# Mutating an antibody Fv against an ACB domain-containing protein

The Fv covered a surface of loops and helices on an ACB domain-containing protein from leotiomyceta. A methionine, a phenylalanine and a leucine formed a hydrophobic patch there, bordered by lysines and acidic residues.

Target: MPAPQSAQFKKAVEDSRKLKQKPSDTELLDMYALFKQGTQDPPIEQTNAPGMFELKEKAKRNAWQKVVDAGTSPQDAQTQYIKLVGSLKSKYGYDG

Starting Fv: VH: QITLKESGPTLVKPTQTLTLTCTFSGFSLSTSLVAISWIRQPPGKALEWLASIIGDDNTAYNPSLKSRLTVTKDTSKNQVVLTMTNMDPVDTATYYCARVHLNTLDYWGQGTLVTVSS VL: DIQMTQSPSSLSTSVGDRVTITCRASQDIIDYFAWYQQKPGKAPKLLIYDADHLESGVASRFSGSGSGTDFTFTISSLQPEDVATYFCQQDKKTPYTFGQGTKLEIK

Structure prediction before any mutation:
């Protein structure tokens, strides 16, 4: 069941698409993980594990699993996502 | 600095077994998210993926060549070894090893030309 | 196996021209797709990953677009050092497969 999304979170998602430069792989994985945990659409336990040789999907799931293992609630993940996007806007600029 | 280098014989006779070593530096082959791939390119022809070995020792092989290929690693030496049996003149190619990161081949060795001829 | 069909097979054009190369996958590969440059006697070099992401250190005149089955590689203004063969590759499913290449030359 999807988690409710705050207006600030929805704004941050829009802003993340308008960054003037591509973030690093680590920054992109962090954004992915916090987005998935924050939205719960679906929760990680309702997803299929990636195949053995799907290295990109394994990296994404590992990043998400770390956020889950830290005990991050969907609300906390949205808050952390907002902060992360704010820092990326400062670092890279954005078109909005 | 990430580097990879292929080594082994440059001339092999038909039916012999080819053994190539990829020596790499600047990264670790110890996680399930990084791999080394072997790719070959016959002169003037397209690249052909042969095999990959992941840091967790899982391997994948091109099905058309699977019965002839074995890939192993020695992490203490930063090496990956490709063995290809029953070589034939059609296997003449430049053989590359390359790092896989997030499914892409982001660093390549210089390649080694292997000629299969009597 | 996923077949990658690249066109054209060769292309000759002038310095400063816009170059476009296309690649079609036989199955939906989303954006699990890369472009490589290979100069004579050299190993391939990764230019574009995830269909449209420029690899670090690659000149901004190179770009990629597309998703699903149809992909496009563009050089906005051809430079002399861009003479090479360009290959597409899918990285969604084993066996990983490459296009046959496009040989780019200057008139």
């Amino acid at each position: 069941m999807p988690a409710p999304q705050s207006a600030q979170f929805k704004k941050a998602v829009e802003d993340s698409r308008k960054l003037k430069q591509k973030p690093s792989d680590t920054e992109l994985l962090d954004m992915y993980a916090l987005f998935k945990q924050g939205t719960q659409d679906p929760p990680i336990e309702q997803t299929n594990a990636p195949g053995m040789f799907e290295l990109k999907e394994k990296a994404k799931r590992n990043a998400w699993q770390k956020v889950v293992d830290a005990g991050t609630s969907p609300q906390d993940a949205q808050t952390q996502y907002i902060k992360l996007v704010g820092s990326l806007k400062s670092k890279y600029g954005y078109d909005g | 600095q990430i580097t990879l280098k292929e080594s082994g014989p440059t001339l092999v006779k038909p039916t012999q077994t080819l053994t190539l070593t990829c020596t790499f530096s600047g990264f670790s082959l110890s996680t399930s998210l990084v791999a080394i791939s072997w790719i070959r390119q016959p002169p003037g022809k397209a690249l052909e993926w042969l095999a990959s070995i992941i840091g967790d020792d899982n391997t994948a092989y091109n099905p058309s060549l699977k019965s002839r290929l074995t890939v192993t690693k020695d992490t203490s030496k930063n090496q990956v070894v490709l063995t290809m049996t029953n070589m034939d003149p059609v296997d003449t190619a430049t053989y590359y090893c390359a790092r896989v990161h997030l499914n892409t081949l982001d660093y390549w060795g210089q390649g080694t030309l292997v000629t299969v001829s009597s | 196996d996923i077949q990658m069909t690249q066109s054209p097979s060769s292309l000759s054009t002038s310095v400063g021209d816009r170059v476009t190369i296309t690649c079609r996958a036989s199955q939906d590969i989303i954006d699990y797709f890369a472009w490589y440059q290979q100069k004579p006697g050299k190993a391939p070099k990764l230019l574009i990953y995830d269909a449209d992401h420029l690899e670090s250190g690659v000149a901004s005149r190179f770009s990629g677009s597309g998703s699903g089955t149809d992909f496009t590689f563009t050089i906005s203004s051809l430079q002399p050092e861009d003479v090479a063969t360009y290959f597409c590759q899918q990285d969604k499913k084993t066996p990983y497969t490459f296009g046959q290449g496009t040989k780019l030359e200057i008139k």

All structures and outcomes were computed rather than measured, with each effect judged by comparing the scores of predicted interfaces. Each mutant was made from and compared with the template, meaning the best design up to that point. Numbering is sequential along each chain, and residues without a heavy-chain or light-chain label belong to the target.

## Heavy-chain L33P + light-chain Y32V

Heavy-chain L33P + light-chain Y32V was predicted to be very harmful. In the template, heavy-chain Leu33 lay against target Lys58 and Ala59, while light-chain Tyr32 touched and hydrogen-bonded to Glu57. The mutant could not be placed reliably on the target. Proline restricts a loop's backbone and valine lacks tyrosine's reach and hydroxyl, so either mutation could have been responsible.

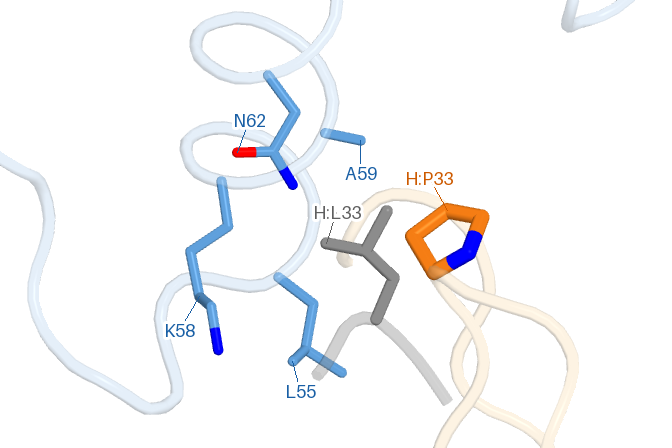
Heavy-chain L33P is shown near Leu55, Lys58, Ala59 and Asn62, with the old side chain gray, the new one orange and target residues blue. Only one of the repeated predictions is pictured each time, with dashes for its possible hydrogen bonds; only those that persist from model to model count as bonds in the text.

## Light-chain D31Y

With light-chain D31Y, predicted affinity fell. The aspartate in CDR-L1 had formed a salt bridge with target Lys56, and the mutant had no dependable binding geometry. Losing a negative charge beside that lysine was a plausible cause, as was the bulk of the ring.

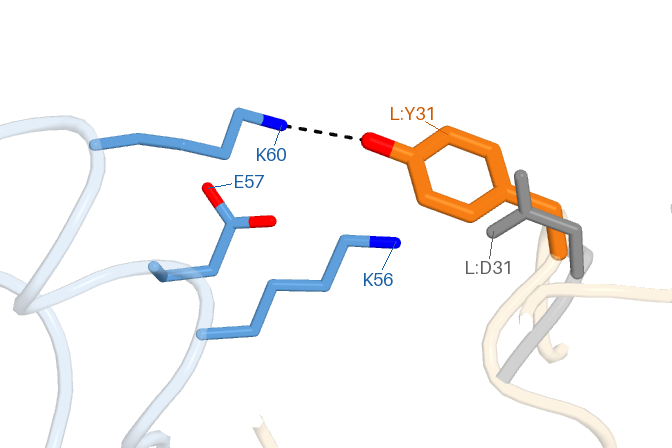
Light-chain D31Y is shown with target Lys56, Glu57 and Lys60.

## Heavy-chain N58M + N103H

The heavy-chain N58M + N103H mutant was inferior by the score. Heavy-chain Asn58 had rested on Met52 and Phe53, and heavy-chain Asn103 in CDR-H3 had hydrogen-bonded to the backbone of Leu55 and Lys56. Histidine may have fitted those backbone groups poorly, but the mutant's placement was uncertain and the two effects could not be separated.

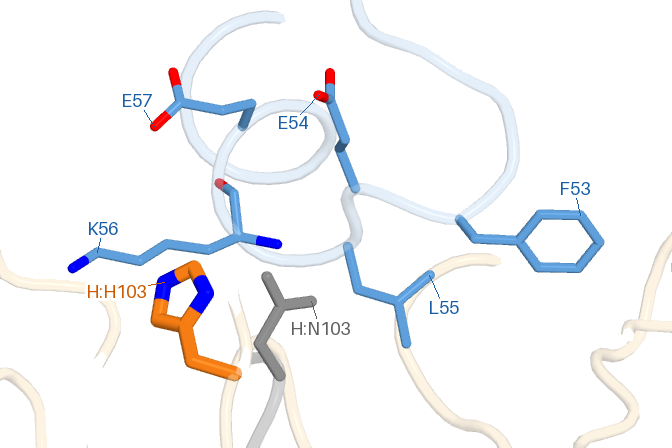
Heavy-chain N103H is overlaid on the earlier design's pose, beside target residues Phe53 through Glu57.

## Light-chain Y49I

Light-chain Y49I was predicted to be harmless but offered no gain, so the template stayed. This framework tyrosine had touched and hydrogen-bonded to Lys22, whereas isoleucine made no consistent contact. Heavy-chain Asn103 also lost its packing against Leu55. Apparently these contacts contributed little.

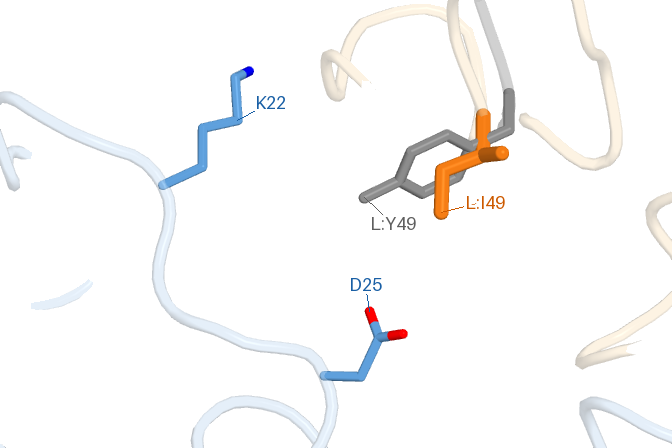
Light-chain Y49I appears with target Lys22 and Asp25.

## Heavy-chain N103Y + light-chain Y49E

Heavy-chain N103Y + light-chain Y49E made the Fv less likely to bind, by the model. The mutations replaced hydrogen-bond partners of the Leu55 and Lys56 backbone and of Lys22, and no trustworthy pose emerged. Since the light-chain tyrosine had been replaceable, suspicion fell on the large ring in CDR-H3, although the new charge could also have mattered.

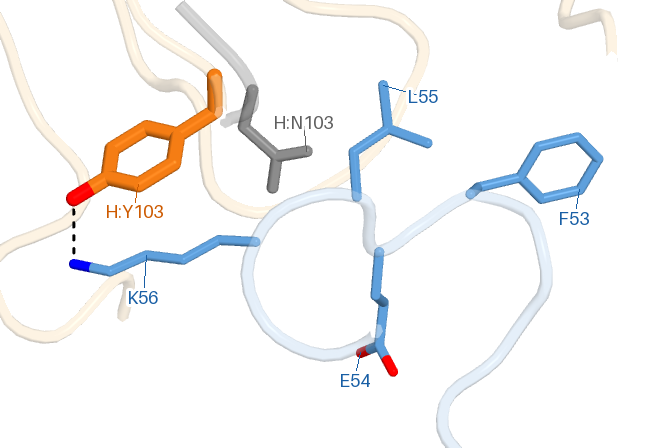
Heavy-chain N103Y is drawn beside target Phe53, Glu54, Leu55 and Lys56.

## Light-chain D50Y

The modelled interaction got weaker with light-chain D50Y. This CDR-L2 aspartate had lain against Lys56 and formed a salt bridge with it, and the mutant's position on the target was unresolved. Together with light-chain D31Y, the result suggested that Lys56 preferred small acidic neighbours to bulky neutral ones at these positions.

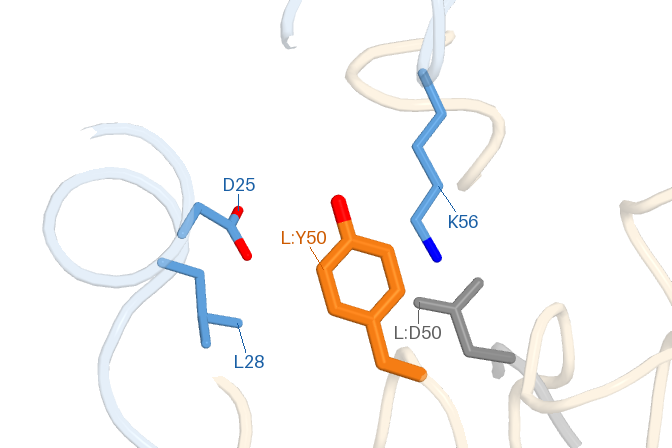
Light-chain D50Y is shown among target Asp25, Leu28 and Lys56.

## Light-chain T94L

Light-chain T94L was predicted to be helpful, and the mutant became the template. Threonine at this CDR-L3 position had made no lasting contact, but leucine reached Phe53. Heavy-chain Ser52 also met that ring, while heavy-chain Asn103 stopped packing against Leu55. The gain probably came from covering the phenylalanine with a larger nonpolar side chain.

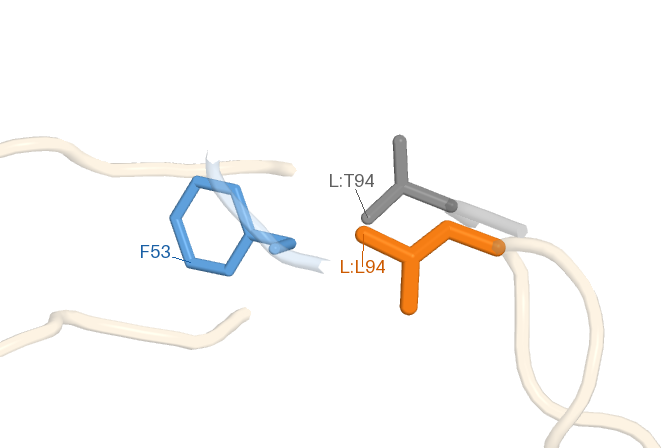
Light-chain T94L is drawn with target Phe53.

## Light-chain D52E

Predicted affinity was about the same after light-chain D52E, which was not kept. The aspartate had only grazed Lys22, and glutamate, despite its extra length, found no regular partner.

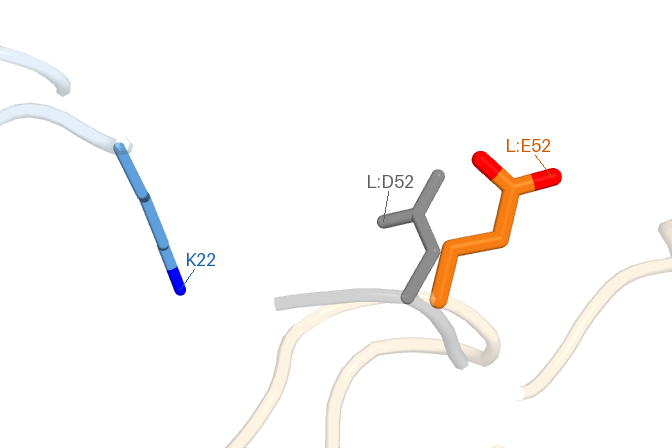
Light-chain D52E appears with target Lys22.

## Heavy-chain A35M + light-chain H53R

The heavy-chain A35M + light-chain H53R mutant was superior by the score, and both mutations were carried forward. Heavy-chain Ala35 had scarcely reached Leu55, whereas methionine pressed against both Phe53 and Leu55. Light-chain Arg53 kept the histidine's contact with Lys22 and added a hydrogen bond to the Pro23 backbone and a salt bridge with Asp25.

Nearby, light-chain Asp52 paired with Lys22 and light-chain Tyr32 settled against Lys56. On the other hand, light-chain Asp50 came close to the like-charged Asp25, heavy-chain Ser52 drew back from Phe53, and heavy-chain Leu102 left Lys56. Fuller hydrophobic packing, new charge pairs or both could have explained the gain.

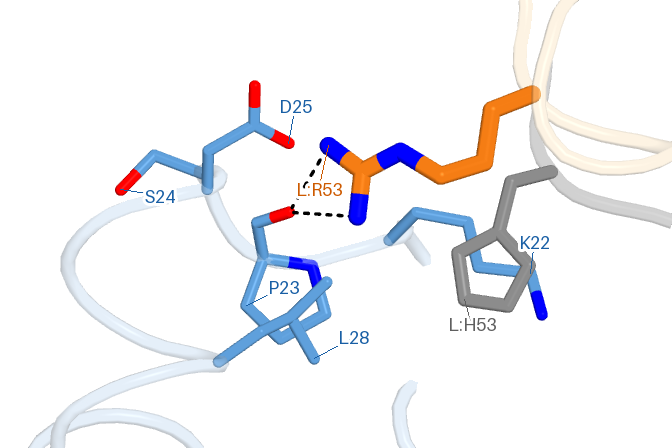
Light-chain H53R is shown with target Lys22, Pro23, Ser24, Asp25 and Leu28.

## Heavy-chain L33Y

Predicted affinity rose with heavy-chain L33Y, which joined the template. Tyrosine preserved this CDR-H1 position's contacts with Lys58 and Ala59, extended to Leu55 and hydrogen-bonded to Asn62. A broad ring with a polar tip seemed to suit this helical surface. Light-chain Tyr32 gained a hydrogen bond to Lys60, and light-chain Asp50 no longer sat close to Asp25. Backbone hydrogen bonds were lost between heavy-chain Ser32 and Lys58 and between light-chain Arg53 and Pro23.

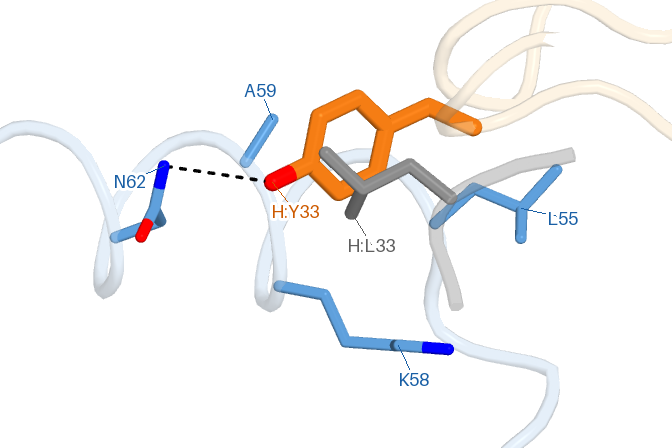
Heavy-chain L33Y is drawn beside target Leu55, Lys58, Ala59 and Asn62.

## Light-chain Y49E + L94M

Light-chain Y49E + L94M left the modelled interaction essentially unchanged and was not adopted. Methionine covered Phe53 as leucine had. Glutamate gave up the tyrosine's contact with Lys22 and sat near the negative Asp25, while heavy-chain Asn103 lost its hydrogen bonds to the target backbone. These changes looked unfavorable, so the contacts did not explain the neutral result.

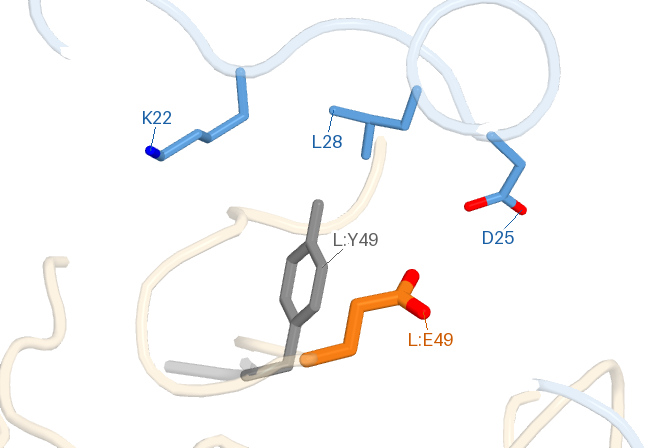
Light-chain Y49E appears with target Lys22, Asp25 and Leu28.

## Heavy-chain I54L + N58D + light-chain D91N

With heavy-chain I54L + N58D + light-chain D91N, the Fv was more likely to bind, by the model, and became the template. In CDR-H2, heavy-chain Leu54 retained the isoleucine's contacts with Met52 and Phe53 but not Leu55, and heavy-chain Asp58 stayed against Met52. Light-chain Asp91 had just brushed Lys56, and its replacement made no stable contact.

The mutated sites thus offered no clear explanation. Elsewhere, light-chain Arg53 re-established its hydrogen bond to the Pro23 backbone and its salt bridge with Asp25. The benefit may have been indirect, and no single mutation could be credited.

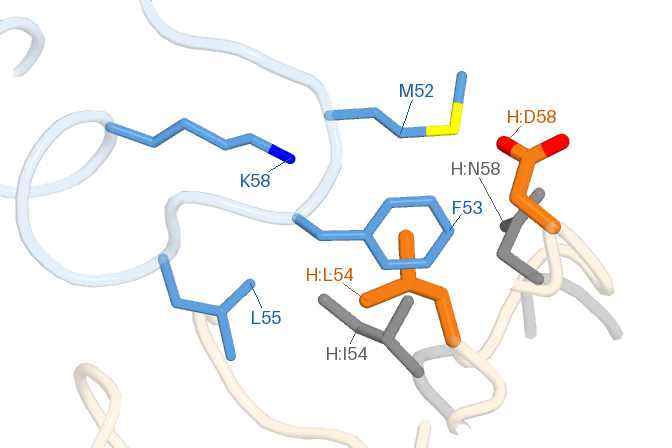
Heavy-chain I54L + N58D is shown with target Met52, Phe53, Leu55 and Lys58.

## Heavy-chain V34T + L102I + light-chain Y32E

Heavy-chain V34T + L102I + light-chain Y32E made predicted affinity fall sharply. Heavy-chain Thr34 lost the valine's marginal contact with Leu55, and heavy-chain Ile102 lay against Lys56 and Ala59 where leucine had met Asp25 and Lys56. Light-chain Glu32 formed a salt bridge with Lys56, replacing the tyrosine's packing there and its hydrogen bond to Glu57.

Heavy-chain Asn103 lost both its packing and its backbone hydrogen bond with Lys56, and light-chain Arg53 approached the like-charged Lys22. Disruption around Lys56 may have outweighed the new salt bridge and some added packing of heavy-chain Tyr33 on Asn62.

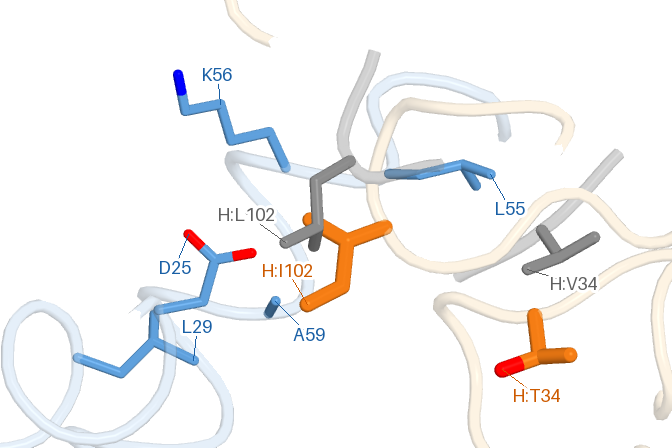
Heavy-chain V34T + L102I is drawn with target Asp25, Leu29, Leu55, Lys56 and Ala59.

## Heavy-chain G55S + H101R + N103S

Heavy-chain G55S + H101R + N103S was predicted to be harmful. Heavy-chain position 55 had no persistent contact before or after. Heavy-chain Arg101 turned a faint contact with Asp25 into a salt bridge, but light-chain Arg53 lost its bonds to Asp25 and Pro23, perhaps through competition between the arginines. Heavy-chain Ser103 kept the hydrogen bond to the Lys56 backbone while losing the one to Leu55 and the packing against Lys56.

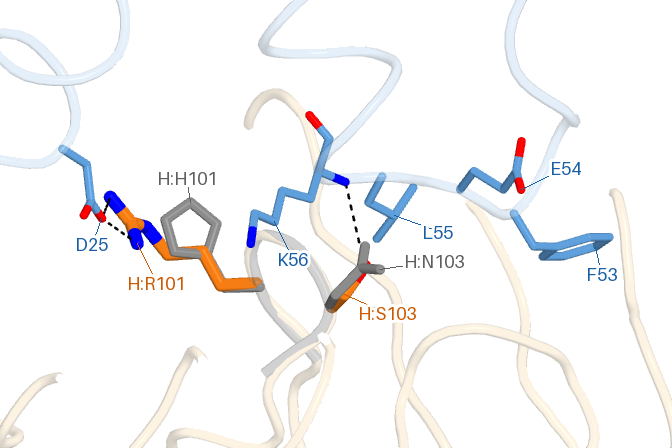
Heavy-chain H101R + N103S appears with target Asp25 and Phe53 through Lys56.

## Heavy-chain N103S

On its own, heavy-chain N103S was inferior by the score. Serine still touched Lys56 but lacked the asparagine's hydrogen bonds to the Leu55 and Lys56 backbone. An amide can donate and accept hydrogen bonds through separate atoms, and the shorter hydroxyl side chain probably could not span the same groups.

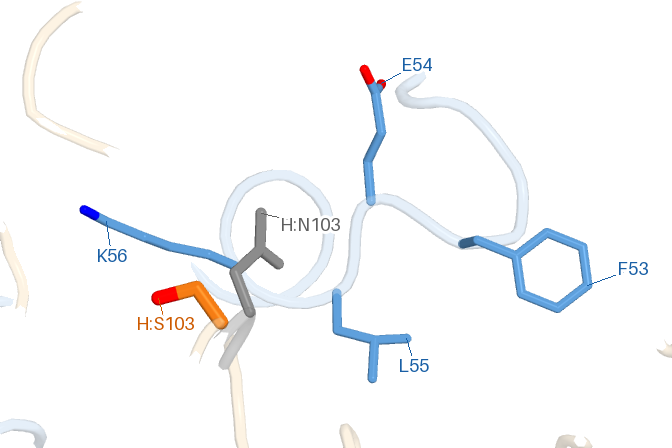
Heavy-chain N103S is shown beside target Phe53, Glu54, Leu55 and Lys56.

## Heavy-chain H101R + N103S + light-chain F33L

The modelled interaction got much weaker with heavy-chain H101R + N103S + light-chain F33L. Again heavy-chain Arg101 paired with Asp25 as light-chain Arg53 lost that partner, and heavy-chain Ser103 bonded only to the Lys56 backbone. This time the salt bridge from light-chain Asp31 to Lys56 also disappeared. Neither residue at light-chain position 33 consistently touched the target, so any effect there was presumably indirect, possibly through the shape of CDR-L1.

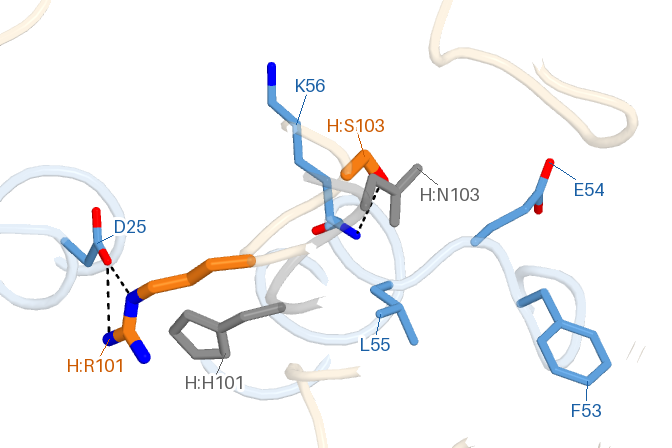
Heavy-chain H101R + N103S is drawn among target Asp25, Phe53, Leu55 and Lys56.

## Heavy-chain S52P + A60K + light-chain Y96M

The heavy-chain S52P + A60K + light-chain Y96M mutant was far less likely to bind, by the model. In the template, heavy-chain Ala60 sat against Phe53 and heavy-chain Ser52 skimmed it. Light-chain Tyr96, which had bonded to the Phe53 backbone in the starting Fv, no longer made a regular contact. The mutant yielded no reliable complex. A long charged side chain beside the ring, a proline in CDR-H2 or the loss of the tyrosine could each have disturbed this site.

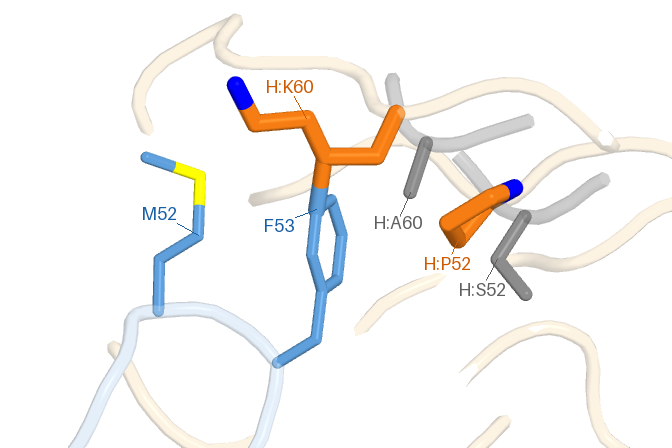
Heavy-chain S52P + A60K is shown with target Met52 and Phe53.

## The final design

The best design carried heavy-chain L33Y + A35M + I54L + N58D and light-chain H53R + D91N + T94L. It was far superior to the starting Fv by the score, and its interface was predicted with confidence.

Final Fv: VH: QITLKESGPTLVKPTQTLTLTCTFSGFSLSTSYVMISWIRQPPGKALEWLASILGDDDTAYNPSLKSRLTVTKDTSKNQVVLTMTNMDPVDTATYYCARVHLNTLDYWGQGTLVTVSS VL: DIQMTQSPSSLSTSVGDRVTITCRASQDIIDYFAWYQQKPGKAPKLLIYDADRLESGVASRFSGSGSGTDFTFTISSLQPEDVATYFCQQNKKLPYTFGQGTKLEIK

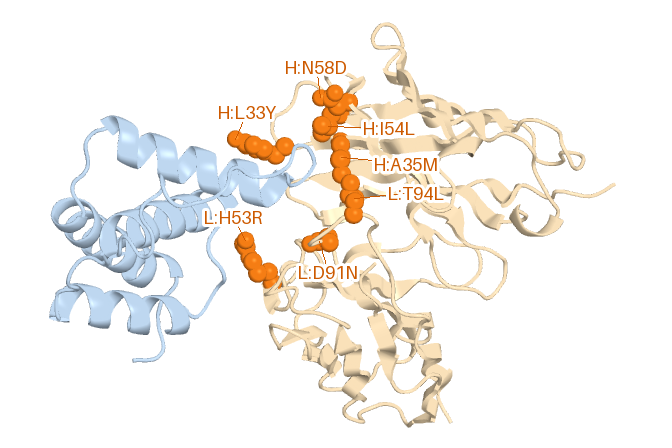
The whole final complex is shown with the target pale blue, the Fv pale orange and the side chains that differ from the start as orange spheres.

## What the predictions favored

Around target Met52, Phe53 and Leu55, the predictions favored nonpolar cover, supplied by light-chain Leu94 and heavy-chain Met35, Leu54 and Ala60. On the adjoining helix they preferred tyrosine to leucine at heavy-chain position 33, where it combined packing with a hydrogen bond to Asn62.

The polar side of the interface centred on Lys56. The favored arrangement had aspartates at light-chain positions 31 and 50 for its charge, light-chain Tyr32 along its side chain and bonded to Glu57, and heavy-chain Asn103 holding the Leu55 and Lys56 backbone. At the edge, light-chain Arg53 engaged Pro23 and Asp25 while light-chain Asp52 paired with Lys22. Light-chain position 49 tolerated change.

The predictions argued against replacing either aspartate beside Lys56 with tyrosine, and against shortening heavy-chain Asn103. On the weaker evidence of combined mutations, they also disfavored rings at heavy-chain position 103, loss of light-chain Tyr32, prolines in CDR-H1 or CDR-H2, a lysine beside Phe53 and a second arginine directed at Asp25.